Scientist: How does a binder cover exposed hydrophobic side chains while accommodating the charges beside them? That is the problem on this helical surface of a tetratricopeptide repeat protein from Peptostreptococcus.

The target is: MGLVDRLESQKREMVFKELLGKKYSSLNDFKLVYTPMEEITLISVKRLFFQGKLGEAEDLLFSSIEKNKTRNSIFIAGEFYTLLMELSDEELEEKNFSREEVMSGIKDIGELLKEEILLFEK

The starting minibinder, our first template, is: SEETLQEILAFIKIAKTQGLVNVVRDVAIELIEEAIEQELNGPEPETPEARAAVAEGRRTVAELKAMQ

Structure prediction before any mutation:
Amino acid sequence: MGLVDRLESQKREMVFKELLGKKYSSLNDFKLVYTPMEEITLISVKRLFFQGKLGEAEDLLFSSIEKNKTRNSIFIAGEFYTLLMELSDEELEEKNFSREEVMSGIKDIGELLKEEILLFEK
Amino acid sequence: SEETLQEILAFIKIAKTQGLVNVVRDVAIELIEEAIEQELNGPEPETPEARAAVAEGRRTVAELKAMQ
Repeated sequence: MGLVDRLESQKREMVFKELLGKKYSSLNDFKLVYTPMEEITLISVKRLFFQGKLGEAEDLLFSSIEKNKTRNSIFIAGEFYTLLMELSDEELEEKNFSREEVMSGIKDIGELLKEEILLFEK
Repeated sequence: SEETLQEILAFIKIAKTQGLVNVVRDVAIELIEEAIEQELNGPEPETPEARAAVAEGRRTVAELKAMQ
């Protein structure tokens, strides 16, 4: 594992700690099986992210999760915000986003998934 | 299956309210086409079950493409 990979793992850890709070200790090497809809959501959100459409990706994420909140929703959100956290402040600003919006989004999606997080157990 | 098609169509409704239907439709088509290919290249592609799954997948893709 190189230095870049360690920094990326650090960002993922930061995001999941923020999302799960004290439930973070229940996070292990968890193998996920996404439903087709969850898989479409994740891939669509990531595709919008890599197109530089960060606001649109976040909007789709929230709307999708609002309609179908599951345990897997925590991981979909975590993966998306990890991608945002890995962008520099300059890269975010180039795409009409900000570090404040990233941190606010993590807080907001955590509130949306409050019950799923409360029930989070491996 | 019919349930999977209805779930995809419901998700496309969500994407339409946000103007994002093209991305979601394209992703759904790609995933279904991958599933069709895996079935055709799998161990028993000629069973009635495999043929039905491929036919349903092809109908779903056709409906998604027609939504332009």

Colleague: Every structure here is predicted, and every judgment of binding is computed from those structures rather than measured.

Scientist: Take binder phenylalanine 11 to valine with leucine 20 to arginine. Phe11, in the first helix, contacts target Met37, Ile40, Thr41, Leu60 and Ser64; Leu20, in a loop, meets target Leu48, Glu56 and Leu60.

Colleague: Predicted affinity decreases sharply, with no reliable placement of the binder. Shrinking one hydrophobic side chain and charging another could each spoil the packing.

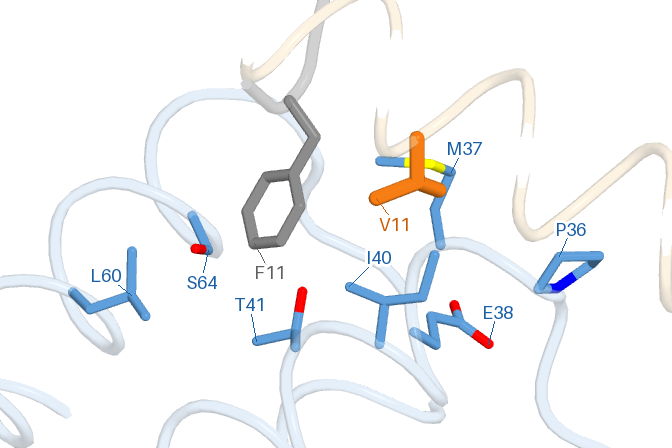
Phenylalanine 11 to valine is overlaid on the template pose near target Met37, Ile40 and Leu60, with the old side chain gray, the new orange and target residues blue. Throughout, dashed lines are the polar contacts of just the one model drawn; the text follows the consensus of the predictions, so the two can differ.

Scientist: What about glutamate 7 to arginine with arginine 58 to glutamate? Glu7 rests against target Met37, while Arg58, in the third helix, has no lasting target contact.

Colleague: The modelled interface deteriorates greatly. With two charges reversed and no dependable pose, neither replacement can be singled out.

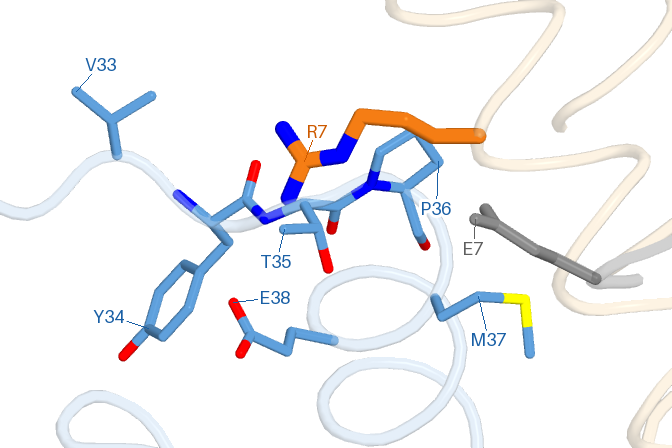
Glutamate 7 to arginine is shown in the template pose beside target Pro36 and Met37.

Scientist: And isoleucine 8 to methionine with glutamine 18 to serine? Ile8 touches target Ile40; the loop's Gln18 hydrogen-bonds to target Ser63 and the backbone of Asp59.

Colleague: That variant is much less likely to bind, by the model. Its placement is uncertain, though serine may be too short for those hydrogen bonds, and methionine may pack differently.

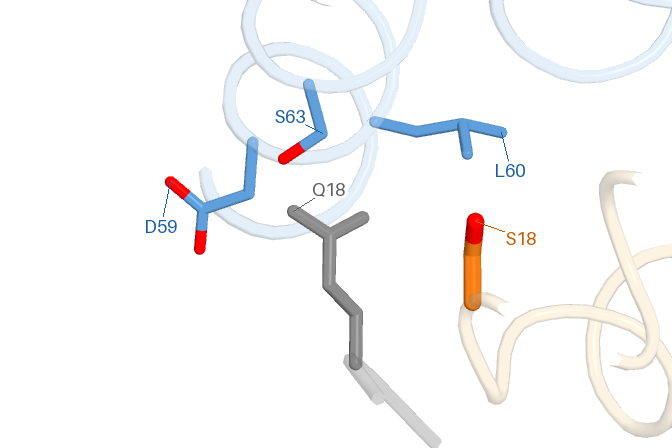
Glutamine 18 to serine is overlaid near target Asp59 and Ser63.

Scientist: Asparagine 22 to proline? This second-helix position has no regular target partner.

Colleague: Predicted affinity falls steeply, and no clear pose emerges. Contacts don't explain it, but proline might disturb the local backbone.

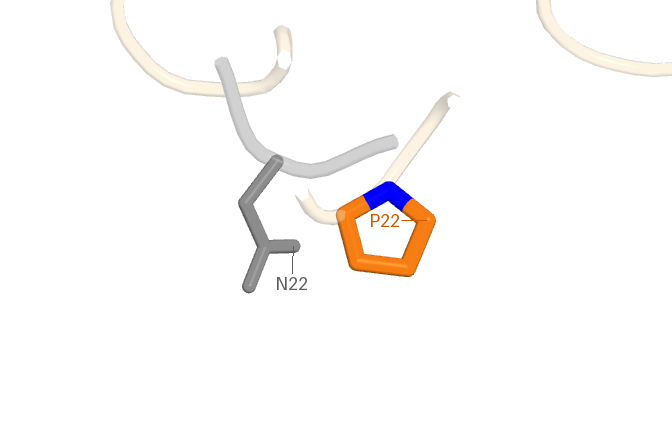
Asparagine 22 to proline appears in the template pose, with no target residue nearby.

Scientist: How about proline 48 to aspartate, in the third helix and also without steady target contact?

Colleague: Predicted affinity is essentially unchanged, so the template stays. Asp48 finds no partner either. Elsewhere, binder Gln18 loses its hydrogen bond to target Ser63 and its packing against Asp59, and binder Leu20 leaves target Leu60, suggesting those contacts are dispensable.

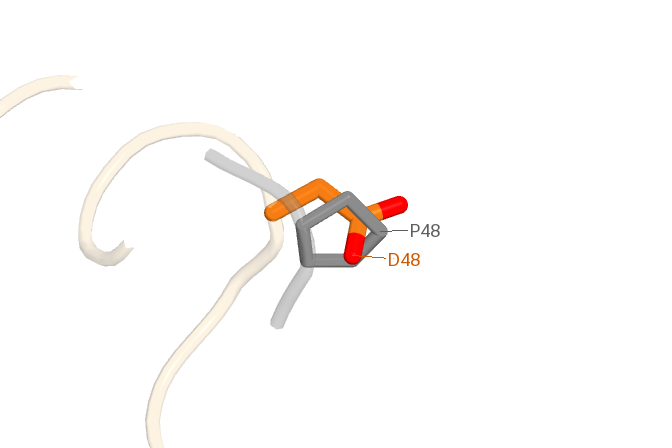
Proline 48 to aspartate is shown with no target residue close enough to draw.

Scientist: Glutamate 2 to arginine? Glu2 sits early in the first helix, without a consistent target contact.

Colleague: The modelled interface deteriorates, and the pose becomes doubtful. No direct contact accounts for this; perhaps a negative charge better stabilizes the helix's amino end.

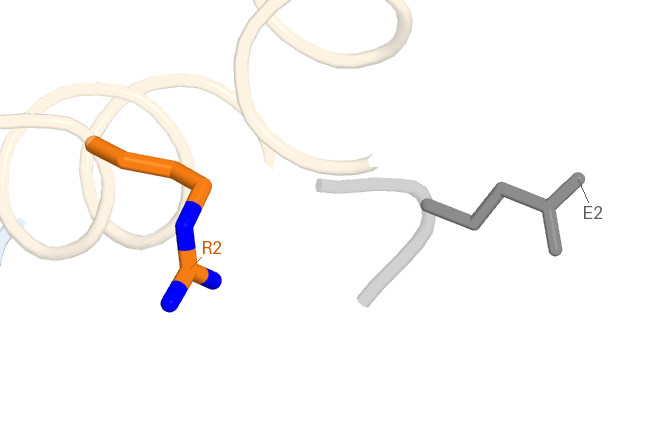
Glutamate 2 to arginine is overlaid on the template pose, away from target residues.

Scientist: Consider glutamine 18 to tyrosine with valine 27 to methionine. Gln18 bonds to target Asp59 and Ser63, and second-helix Val27 nestles among target Ile40, Ile43, Ser44 and Arg47.

Colleague: By the model, binding becomes less likely. The new contacts are unresolved, but methionine could crowd a space suited to valine, or tyrosine could disrupt the loop's hydrogen bonds.

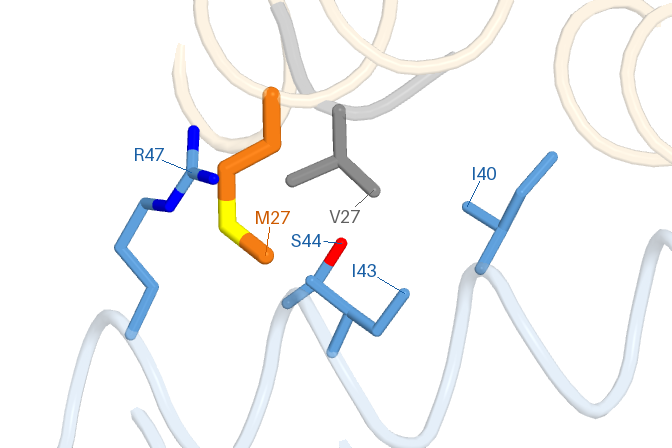
Valine 27 to methionine is overlaid among target Ile40, Ile43, Ser44 and Arg47.

Scientist: What of valine 24 to tyrosine with leucine 31 to asparagine? Along the second helix, Val24 meets target Leu60, and Leu31 lies against target Glu39, Ile40 and Ile43.

Colleague: There is a large decrease in predicted affinity, with no trustworthy pose. Tyrosine may be too bulky, while polar asparagine would cover the isoleucines poorly.

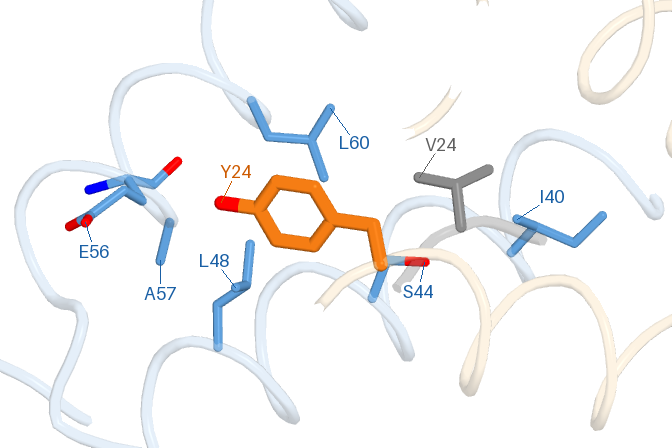
Valine 24 to tyrosine appears in the template pose near target Ser44, Leu48 and Leu60.

Scientist: And alanine 28 to tyrosine with leucine 31 to glutamate? Ala28 only grazes target Ile40, which binder Leu31 also covers.

Colleague: The modelled interface deteriorates severely, leaving the placement unsettled. Crowding at position 28 and a charge against hydrophobic surface are both plausible causes.

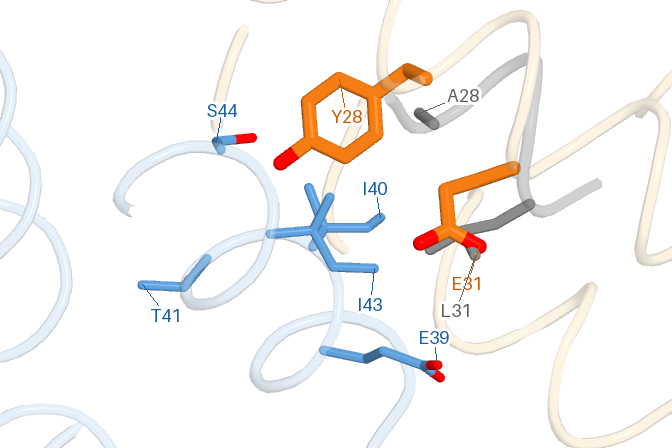
Alanine 28 to tyrosine and leucine 31 to glutamate are overlaid near target Glu39, Ile40 and Ile43.

Scientist: Suppose valine 24 to alanine accompanies alanine 28 to leucine, at the positions facing target Leu60 and Ile40, respectively.

Colleague: Predicted affinity decreases. Without a firm pose, the effect of removing bulk at one position can't be separated from that of adding it at the other.

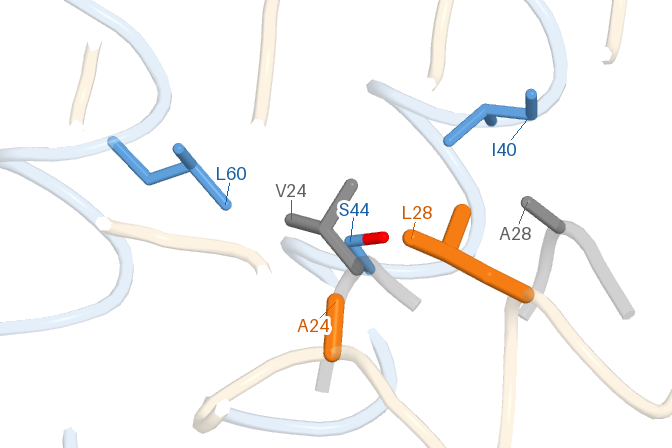
Valine 24 to alanine and alanine 28 to leucine are overlaid near target Ile40, Ser44 and Leu60.

Scientist: Isoleucine 8 to lysine with glutamate 30 to valine? Ile8 contacts target Ile40, and second-helix Glu30 forms a salt bridge with target Arg47.

Colleague: The model makes this variant far less likely to bind and cannot place it reliably. Valine cannot keep the salt bridge, and lysine brings charge to a hydrophobic contact; either may matter.

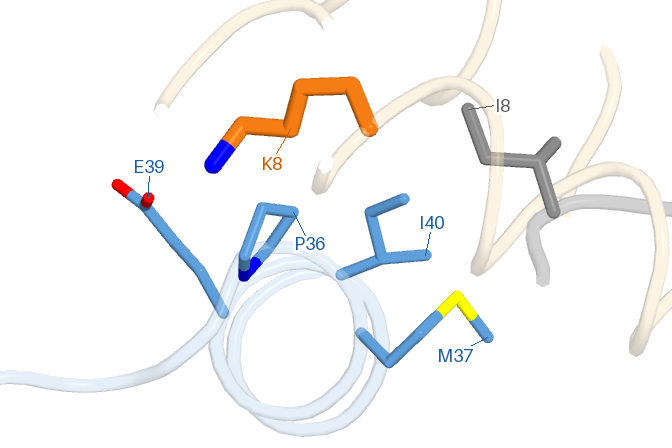
Isoleucine 8 to lysine is shown in the template pose near target Glu39 and Ile40.

Scientist: What does isoleucine 8 to tryptophan do alone, at that contact with target Ile40?

Colleague: It lowers predicted affinity, and its contacts are uncertain. Hydrophobicity alone seems insufficient, so shape probably counts.

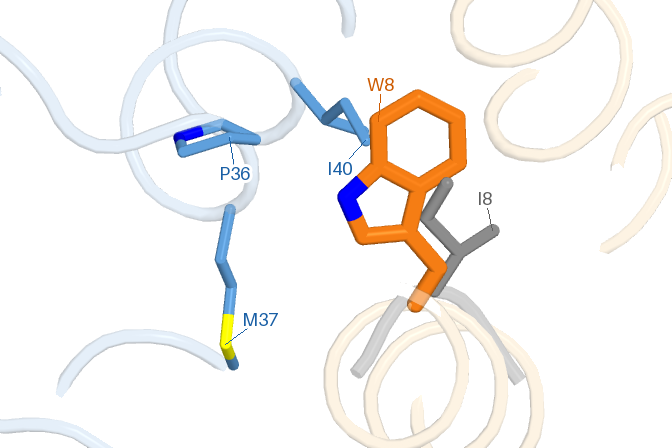
Isoleucine 8 to tryptophan is shown beside target Pro36, Met37 and Ile40.

Scientist: Leucine 31 to methionine, where leucine touches target Glu39, Ile40 and Ile43?

Colleague: The modelled interface holds about level, and the template is kept. Met31 lies against target Pro36 and Ile40. Among other shifts, binder Thr4 reaches target Pro36, while binder Val24 leaves target Leu60. A flexible hydrophobic side chain of similar size apparently serves here.

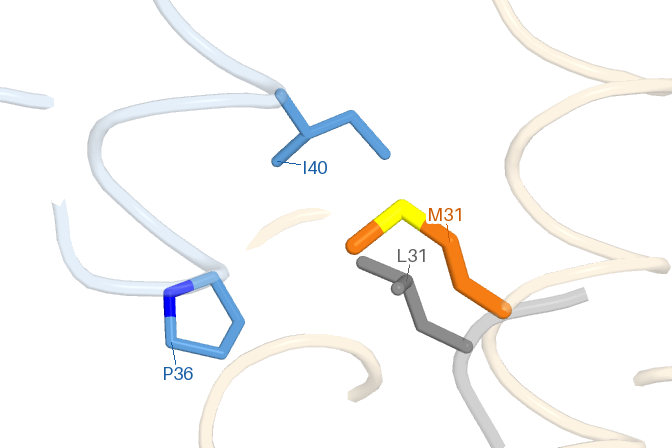
Leucine 31 to methionine appears beside target Pro36 and Ile40, with the old binder overlaid on the new pose.

Scientist: How about isoleucine 8 to valine with phenylalanine 11 to tyrosine? Both original residues touch target Ile40, and Phe11 also reaches target Met37 and Leu60.

Colleague: Predicted affinity drops greatly, with no convincing pose. Valine may leave a gap, or tyrosine's hydroxyl may be buried without a partner.

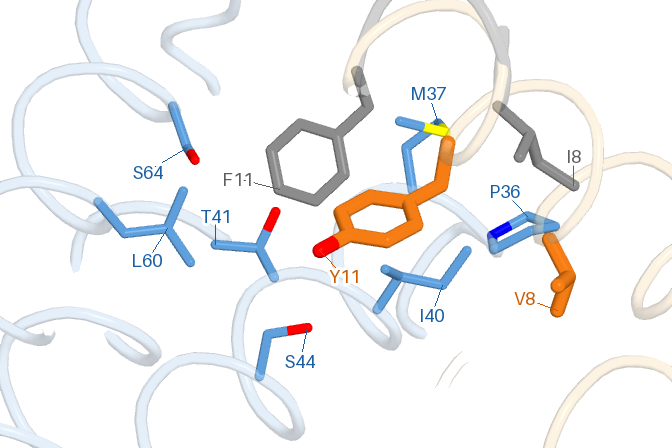
Isoleucine 8 to valine and phenylalanine 11 to tyrosine are overlaid near target Met37, Ile40 and Leu60.

Scientist: Isoleucine 8 to phenylalanine with glutamine 18 to phenylalanine? These replace the contact with target Ile40 and the hydrogen bonds to target Asp59 and Ser63.

Colleague: Binding is less likely, by the model, and the geometry is unclear. A ring may fit position 8 poorly, and phenylalanine lacks glutamine's hydrogen-bonding amide.

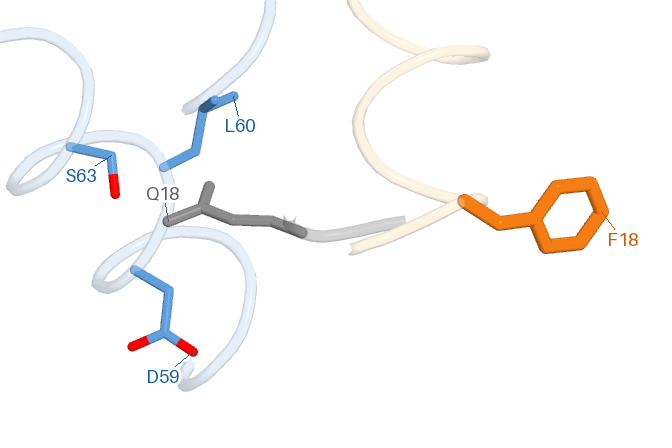
Glutamine 18 to phenylalanine is overlaid near target Asp59, Leu60 and Ser63.

Scientist: And the binder's own glutamate 39 to leucine? It lies in the second helix, with no persistent target contact.

Colleague: The modelled interface deteriorates, and the pose is uncertain. The contacts offer no explanation.

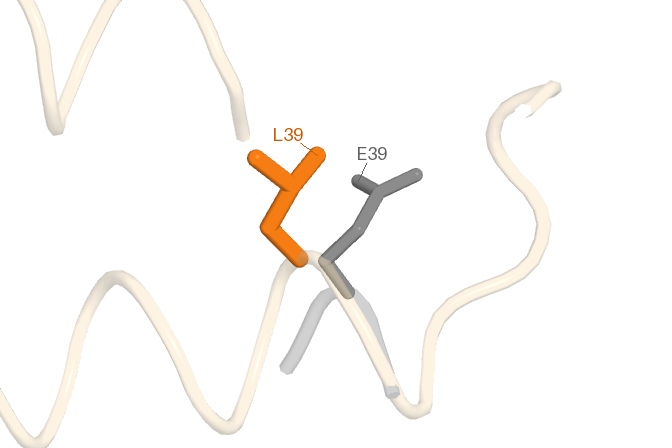
Binder glutamate 39 to leucine appears in the template pose, with no target residue in range.

Scientist: What about isoleucine 8 to methionine by itself, opposite target Ile40?

Colleague: Predicted affinity decreases steeply, with no secure placement. This replacement could therefore account for the earlier loss alongside Ser18. In this pose, isoleucine's compact, branched shape probably fits better than a longer chain or a ring.

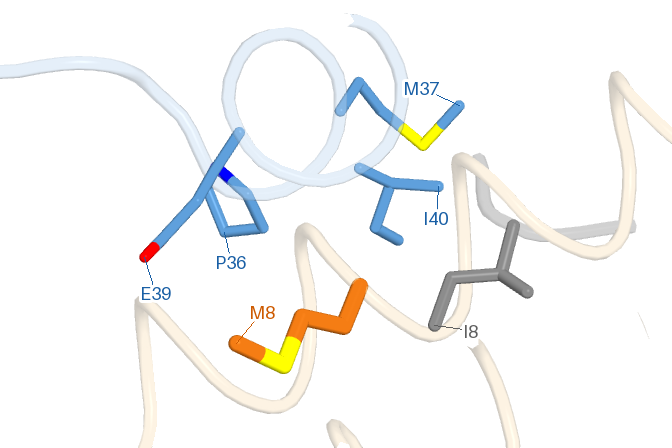
Isoleucine 8 to methionine is overlaid near target Pro36, Met37 and Ile40.

Scientist: Take alanine 15 to glycine with valine 24 to alanine. Ala15, in the first helix, has no stable target contact; Val24 touches target Leu60.

Colleague: The modelled interface improves, and this variant becomes the template. The binder shifts, with Gly15 brushing target Met37 and Ala24 grazing target Ile40 and Ser44. Binder Phe11 trades target Ile40, Thr41 and Leu60 for Thr35 and Pro36, and binder Ile8 also reaches that proline. Smaller side chains may permit a different seating, but neither replacement earns the credit alone, especially as Ala24 also appears in the poorer variant with Leu28.

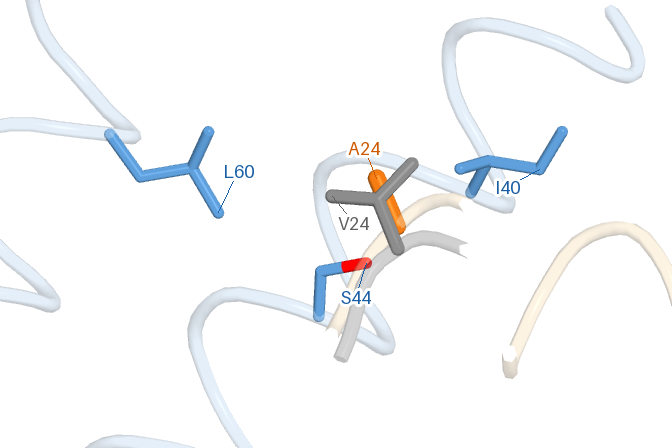
Valine 24 to alanine is shown with target Ile40, Ser44 and Leu60.

Scientist: On that template, what does glutamate 7 to arginine do? Glu7 now only skims target Pro36.

Colleague: Predicted affinity increases greatly, and the replacement is carried forward. Arg7 forms a salt bridge with target Glu39. Binder Ala10 and Ile14 gain contact with target Pro36, and binder Phe11 returns to target Ile40, leaving Thr35. Binder Ile8 and Ile12 lose target Pro36 and Ile40, respectively. The complementary charge probably anchors the first helix. The earlier Arg7 variant also carries Glu58 and lacks Gly15 and Ala24, so either difference could explain the contrast.

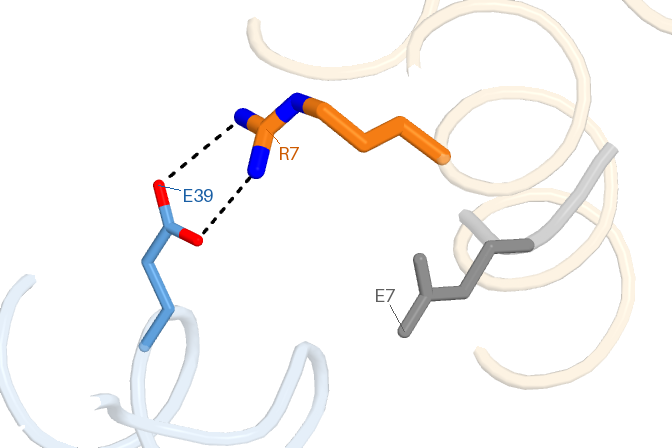
Glutamate 7 to arginine appears beside target Glu39, with the old binder overlaid on the new pose.

Scientist: Which design is best overall?

Colleague: The one combining glutamate 7 to arginine, alanine 15 to glycine and valine 24 to alanine. By the model, it is far more likely to bind than the start, and its interface is predicted with confidence.

Its sequence is: SEETLQRILAFIKIGKTQGLVNVARDVAIELIEEAIEQELNGPEPETPEARAAVAEGRRTVAELKAMQ

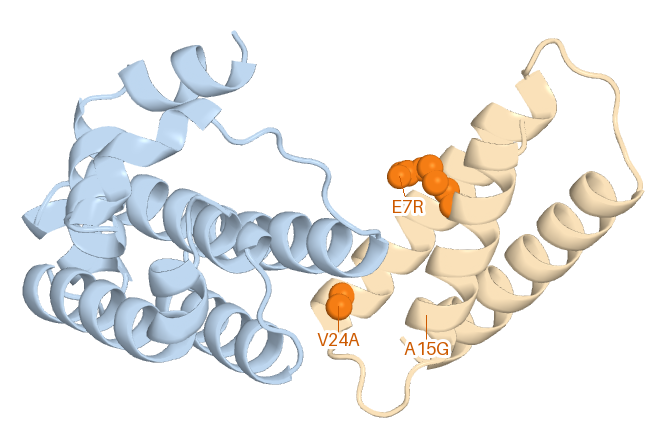
The whole final complex shows the target in pale blue and the binder in pale orange, with side chains that differ from the start as orange spheres.

Scientist: So what does this target want from a binder?

Colleague: The predictions favor a hydrophobic center flanked by complementary charges. On the binder's first helix, Ala10, aromatic Phe11 and Ile14 together cover target Pro36, Met37 and Ile40. On the second, aliphatic Val23, Val27 and Leu31 cover target Ile40, Ile43, Ser44, Arg47 and Leu48, with methionine tolerated at position 31 in the starting design. Positive Arg7 pairs with target Glu39, and negative Glu30 with target Arg47. Small residues at binder positions 15 and 24 are favored together.

They argue against polar or charged residues at binder position 31 and extra bulk at 24, 27 or 28, though that evidence comes from paired replacements. On the starting template, they also disfavor methionine or tryptophan at position 8, as well as Arg2, Pro22 and Leu39, so even positions without target contacts need care.